The target was Histone acetyltransferase HPA2 and related acetyltransferase, from Nitrincola lacisaponensis.

Target sequence: MADGRMVNRITLCPMQPDDLPGVLGLQVAEAQLGYVAPIADILEQFPASAHRHLVKRDNRVIGFFMIDMEYSRVHPFAPRDDLGFRMFMIDQSVQGQGCGSAALKLLPAYLLSCYPDRKQVWLTVNCRNLAAYQCYLRNGFQDTGAQYLDGGFGPQHIMVMPFTSGGIDVR

Starting binder: MEEHLRAARRFRDVLNASPFEISDIRVGVDEDGYPVFQFRAKGRSEEEIRAFFRERFGEPEVYPTPEGDYWVAVEVRPR

The predicted pose of the binder on its target:
Amino acid sequence: MADGRMVNRITLCPMQPDDLPGVLGLQVAEAQLGYVAPIADILEQFPASAHRHLVKRDNRVIGFFMIDMEYSRVHPFAPRDDLGFRMFMIDQSVQGQGCGSAALKLLPAYLLSCYPDRKQVWLTVNCRNLAAYQCYLRNGFQDTGAQYLDGGFGPQHIMVMPFTSGGIDVR
Amino acid sequence: MEEHLRAARRFRDVLNASPFEISDIRVGVDEDGYPVFQFRAKGRSEEEIRAFFRERFGEPEVYPTPEGDYWVAVEVRPR
Repeated sequence: MADGRMVNRITLCPMQPDDLPGVLGLQVAEAQLGYVAPIADILEQFPASAHRHLVKRDNRVIGFFMIDMEYSRVHPFAPRDDLGFRMFMIDQSVQGQGCGSAALKLLPAYLLSCYPDRKQVWLTVNCRNLAAYQCYLRNGFQDTGAQYLDGGFGPQHIMVMPFTSGGIDVR
Repeated sequence: MEEHLRAARRFRDVLNASPFEISDIRVGVDEDGYPVFQFRAKGRSEEEIRAFFRERFGEPEVYPTPEGDYWVAVEVRPR
């Protein structure tokens, strides 16, 4: 399929009003619904301080995530100014094609570009969600070794990805 | 991963030094896997925008928008 076509242009970008139909069309596999809320609920329930961002491929919306500017309000393990990475999903029709990994590989550069006064981004992932944990670990998130013990869904790994750390100034 | 961060730091430093109002930043990769930064720029002429980024990143793509600002794309090598 697509003998002369390559699916190779993943872009991270802020959600704009014109993106709403594509975002509402995202479909999460039934097995993942316990880890990611339905998109319409996310758009309705989360405050504006949780910035909405998209994964696009060839200008089509294929994924969604939020950057939570106030993550430490309910996640005391995170420093006050650090970001939260929440509700990351890739549409089920394109899963298994490396799109999630490609998006995560771009994430540090994207966050540095969009949030240049911030240093790191945090997430929690349910310890039972082995696939997501391994995906984050392979793609730049570090396991802190600590767990978030919110009693609702059992223990969650606490993970962090710095995006302003780097070497000495290069000229 | 580190190469993308070096490119992003270089991009940030160039934007901080620019005379333009920058918004709507997007990050992707070109066909060769190098980072591409796309953004809106306003406050100066197309020629000034193109010359500024050409000097720093090589020939940019620059397109006028209906709103009177410019859509710019630059490929940033990590050096």

Every structure and change in binding reported here was predicted by computation, not measured.

## Step 1: E31Q

E31Q was likely an improvement, by prediction, and became the incumbent. This binder loop residue had grazed target N8 and R9, and as a neutral glutamine it grazed target M1, R5 and V7. Such faint contacts explained little, though binder R12 gained a hydrogen bond to the backbone of target S113.

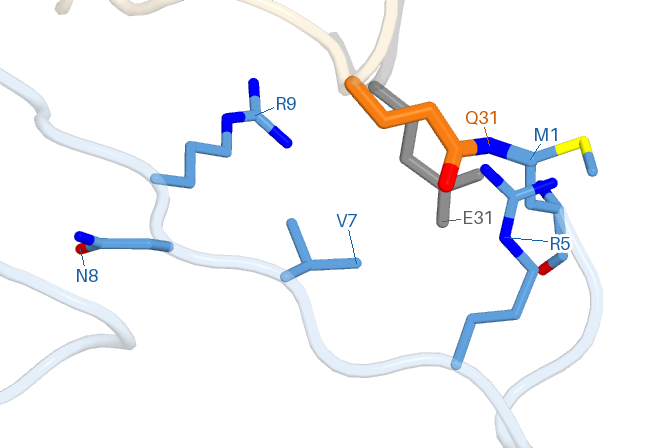
E31Q (old side chain gray, new orange) with target M1, R5, V7, N8 and R9 (blue). Each close-up shows one of several predicted models, with close polar atoms joined by dashes; a bond that most other predictions lack is treated as absent in the text.

## Step 2: L5I, V27S, V29I, Q31P

This four-swap variant brought a large loss in predicted affinity, with no reliable placement on the target. Binder L5 had rested against target P108, L112 and F163, while binder V27 paired its backbone with target L12 and leaned on target Y110. Reshaping the first or making the second polar could have weakened these hydrophobic anchors.

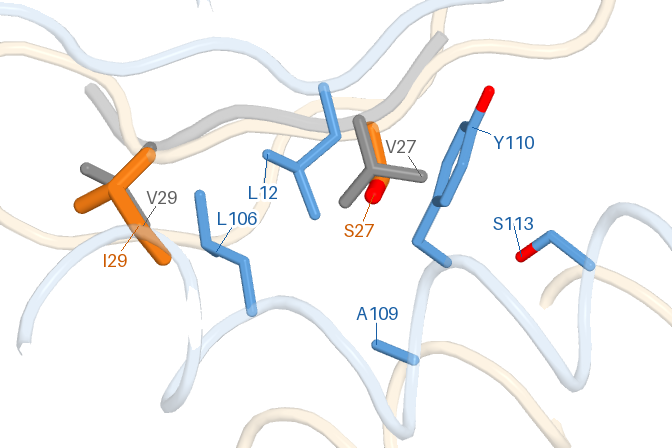
V27S and V29I overlaid on the earlier pose, with target L12, L106 and Y110.

## Step 3: L5F, F11K, R12M, Q38N

One would expect this variant to bind far more weakly than the incumbent. No dependable complex emerged. Binder L5, F11 and R12 had all met the target helix. Lysine put a charge against target S113, and methionine could not supply arginine's hydrogen bond, but no single swap could be blamed.

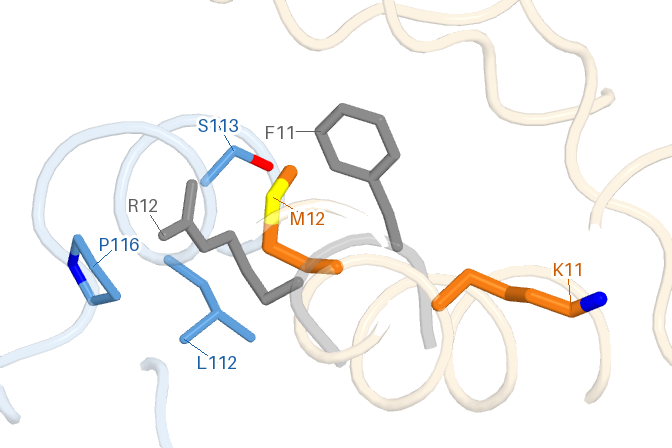
R12M and F11K overlaid on the earlier pose, with target L112, S113 and P116.

## Step 4: F11W

Following F11W, the target was predicted to be bound far worse, and the binder's placement became uncertain. The phenylalanine, on the binder's first helix, had lain against target S113. Tryptophan's larger ring probably did not fit there.

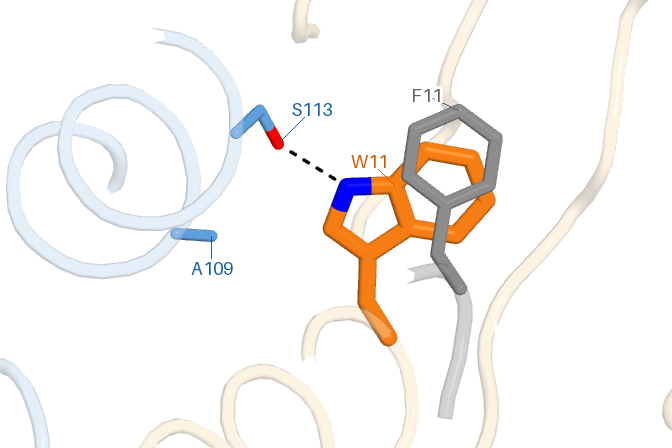
F11W with target A109 and S113.

## Step 5: R26K, V27A, V29L, F37Y

These swaps together seemed, in the model, strongly unfavorable to binding and left no trustworthy pose. Three lay in the binder's second strand, which ran along target R9 to C13. Alanine may have left a gap where binder V27 had met target Y110, although that swap was not tested alone.

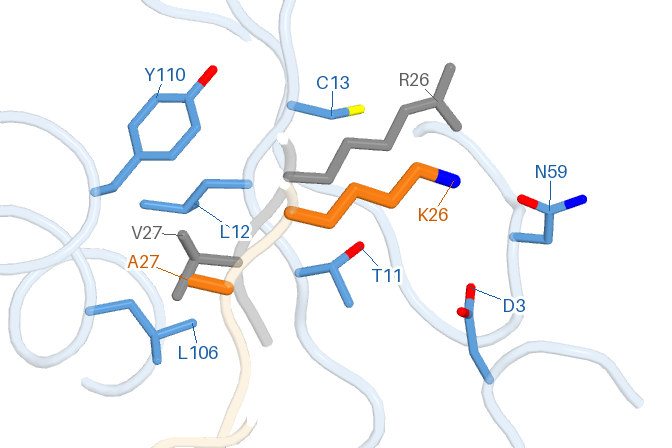
V27A and R26K with target T11, L12, C13 and Y110.

## Step 6: H4K, A8G, D24E, I25M

This set was likely a major setback for predicted binding, with no settled complex. Binder A8 had nestled against target A109 and L112, and binder I25 against target S113. Glycine removes a methyl group and tends to loosen helices, making it one plausible cause.

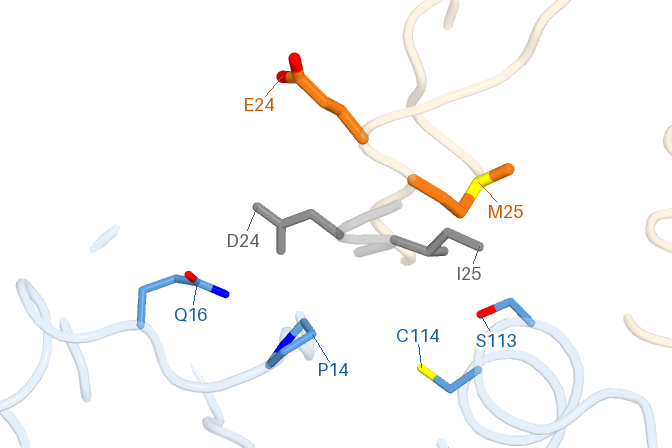
I25M and D24E with target P14, Q16, S113 and C114.

## Step 7: A8W

A8W produced a steep drop in predicted affinity, and the binder could not be placed reliably. Alanine had let the binder helix approach target A109 and L112 closely, and tryptophan presumably forced the helices apart.

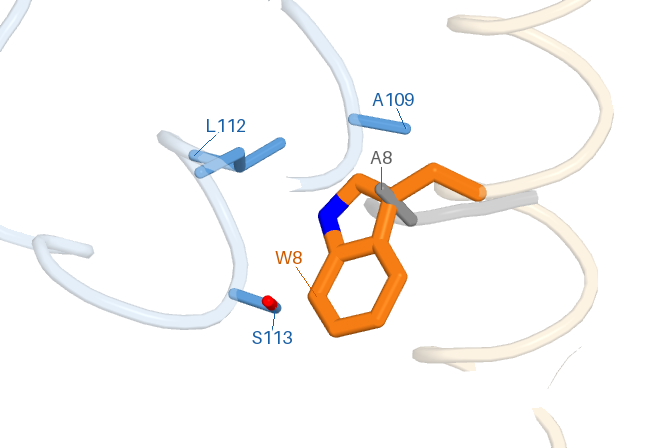
A8W with target A109, L112 and S113.

## Step 8: L5W

One would expect the L5W variant to bind much more weakly than the incumbent. Its pose was uncertain. The hydrophobic patch of target P108, L112 and F163 apparently suited leucine's size and shape, a reading consistent with the earlier variants carrying isoleucine or phenylalanine.

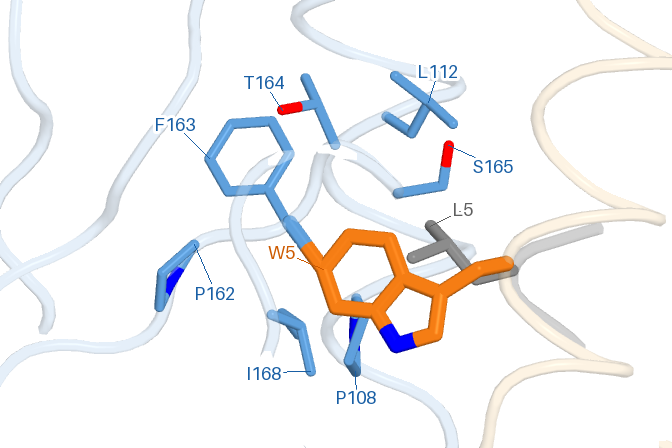
L5W with target P108, L112 and F163.

## Step 9: A8V

After A8V, the target was predicted to be held far less well, again without a credible pose. Even valine seemed too large beside target A109 and L112, and its branching near the backbone also suits a helix poorly.

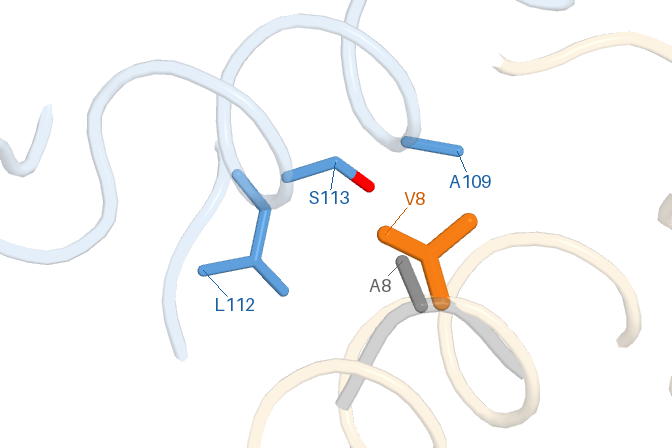
A8V overlaid on the earlier pose, with target A109, L112 and S113.

## Step 10: R12Y, I25V, F37L, Q38N

This combination appeared highly unfavorable to modelled binding and yielded no convincing complex. Binder R12, I25 and, faintly, F37 had converged on target S113. Changing all three may have dismantled that cluster.

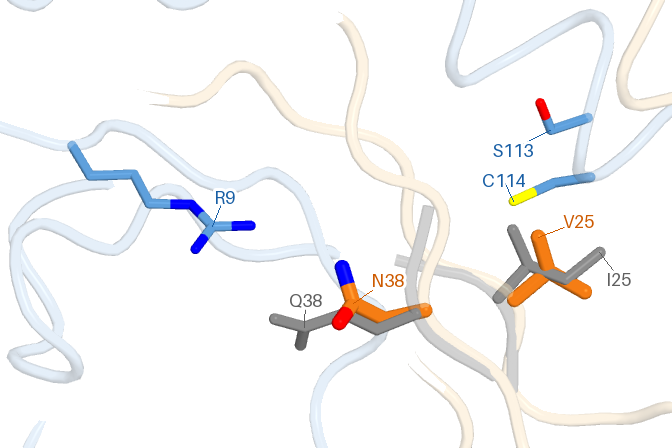
I25V and Q38N overlaid on the earlier pose, with target R9, S113 and C114.

## Step 11: D24H, G28S, Q31E, Q38K

These swaps were likely a setback, as computed. Binder S28 settled against target T11, which glycine had only skimmed, while binder H24 and E31 made glancing contacts and K38 no lasting one. Binder R12 lost its hydrogen bond to target S113. Undoing the first step's swap may have contributed.

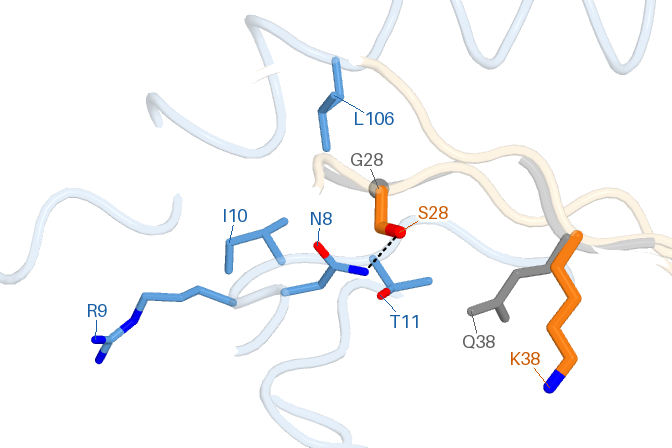
G28S and Q38K with target N8, R9, I10, T11 and L106.

## Step 12: Q38Y

Q38Y gave a large loss in predicted affinity. The glutamine, on the binder's third strand, had made no persistent contact, whereas tyrosine lay against target R9 and hydrogen-bonded to it. Binder R12, however, lost touch with target P116. The new contact may have shifted the binder at a cost elsewhere.

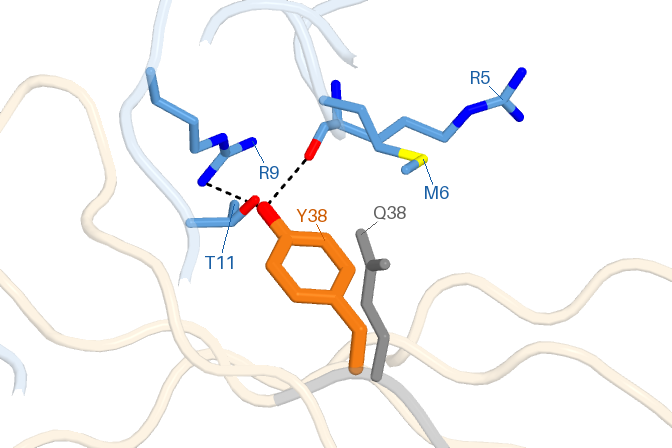
Q38Y with target R5, M6, R9 and T11.

## Step 13: R9Q, D24T, I25L, Q31L

One would expect these swaps to leave binding far weaker than the incumbent's. No pose was dependable. Binder R9 had reached target L112 and S165, and binder I25 had touched target S113. Shortening the one or reshaping the other could have spoiled the fit.

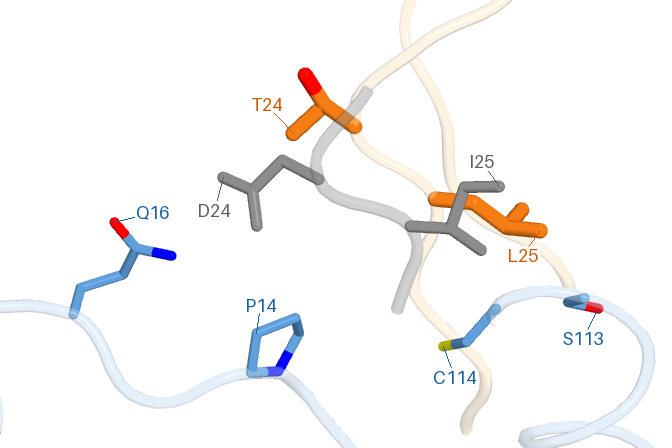
I25L and D24T with target P14, Q16, S113 and C114.

## Step 14: R26H

Following R26H, the target was predicted to be bound better, and the variant became the incumbent. Histidine kept this strand position's contacts with target T11 and C13 and, being mostly neutral, probably relieved repulsion from target K56. The gain came although binder R12 lost its hydrogen bond to target S113 and binder M1 left target K105.

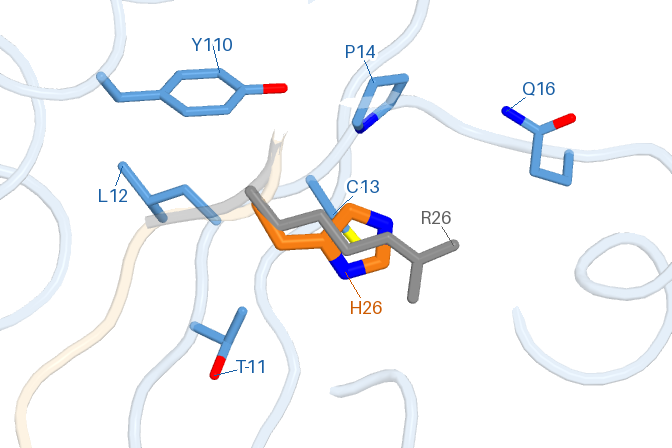
R26H with target T11, L12, C13 and P14.

## Step 15: M1S, L15V, G28S, R79N

These swaps seemed favorable to predicted binding, and all were carried forward. Binder residue 1 traded contacts with target P108, N139 and G140 for a backbone hydrogen bond with target K105. Binder S28 met target T11, and binder F37 closed on target S113. Binder positions 15 and 79 had no sustained contact. Credit could not be assigned, especially as G28S had also appeared in a losing variant.

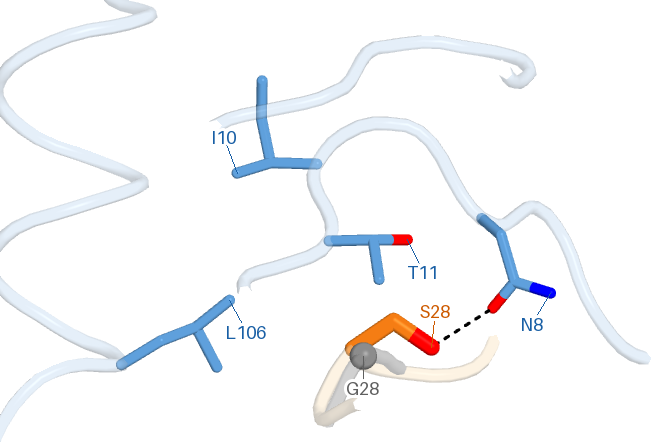
G28S with target N8, I10, T11 and L106.

## Step 16: H26M, Q38F

This pair was likely a setback, according to the prediction. Binder M26 kept target C13 but lost target T11, and binder F38 found no steady partner. Binder S28 gained hydrogen bonds to target I10 and T11, while binder F11 left target S113. Methionine may have fitted less well than histidine, though both were uncharged.

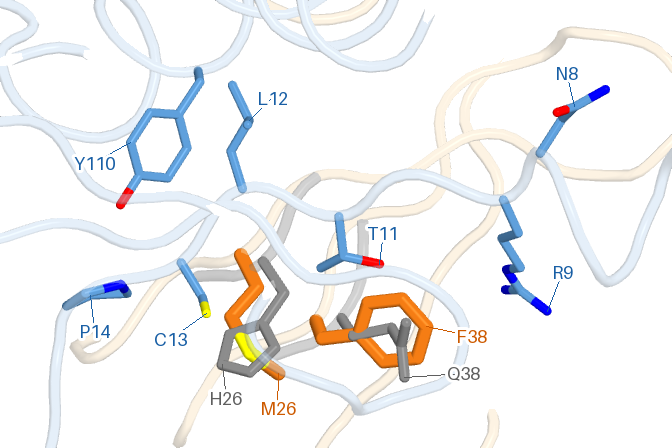
H26M and Q38F with target R9, T11 and C13.

## Step 17: Q38K

Q38K left predicted affinity near parity, so the incumbent stayed. Neither glutamine nor lysine held a contact with the target, which fitted a position tolerant of long polar side chains. A new contact between binder S28 and target R9 brought no evident benefit.

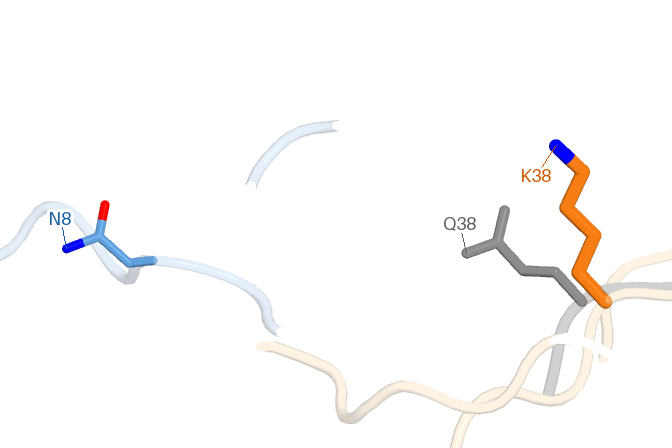
Q38K with target N8.

## Step 18: V29A, Q31S

One would expect this variant to bind more tightly than the incumbent, which it replaced. Binder V29 had only brushed target I10 and L106, but alanine formed a backbone hydrogen bond with the first and sat against the second. Binder H4 and V27 also reached target L106, while binder F11 and F37 left target S113. Binder residue 31 still just grazed target M6. The smaller side chain at 29 plausibly let the strands close together, though the swaps were not separated.

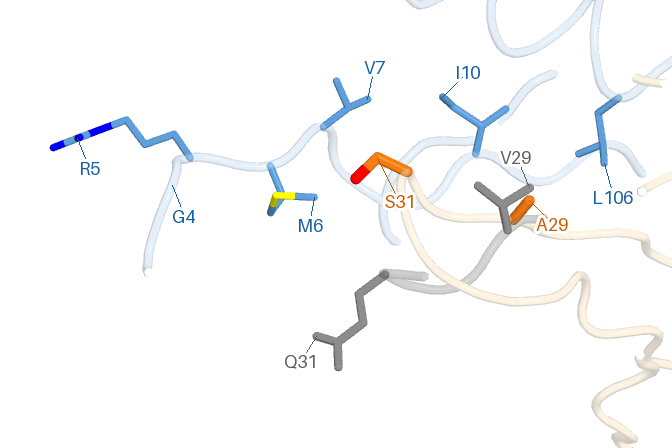
V29A and Q31S with target M6, I10 and L106.

## What the predictions favored

The best design carried M1S, L15V, R26H, G28S, V29A, E31S and R79N. It was predicted to bind far better than the start, with a confidently modelled interface.

Final binder: SEEHLRAARRFRDVVNASPFEISDIHVSADSDGYPVFQFRAKGRSEEEIRAFFRERFGEPEVYPTPEGDYWVAVEVRPN

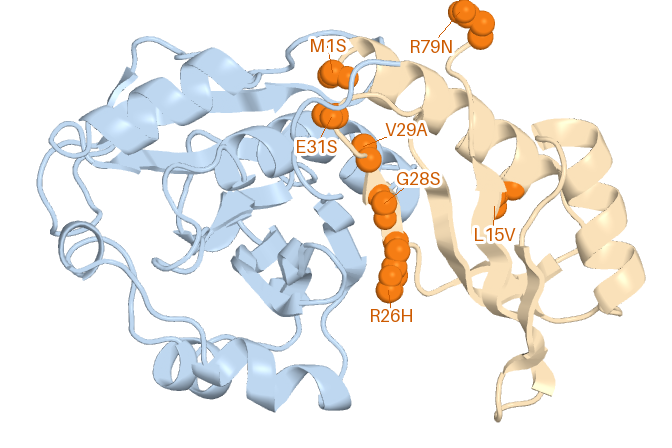
The final complex, with the target pale blue, the binder pale orange and side chains changed from the start as orange spheres.

Along the target helix, the predictions favored binder leucine at 5 against target P108, L112 and F163, and alanine at 8 against target A109 and L112. They also favored keeping binder F11. Binder R9, R12 and I25 covered target L112, P116 and S113, respectively, though none was tested alone.

Along the target strand, they favored backbone pairing of binder V27 with target L12 and binder A29 with target I10, with both hydrophobic side chains against target L106. Histidine suited binder position 26, and the best design had a small polar serine at 28, hydrogen-bonded to target T11. The predictions argued against extra bulk at binder positions 5, 8 and 11, aromatic rings at 38, and probably positive charge near target K56.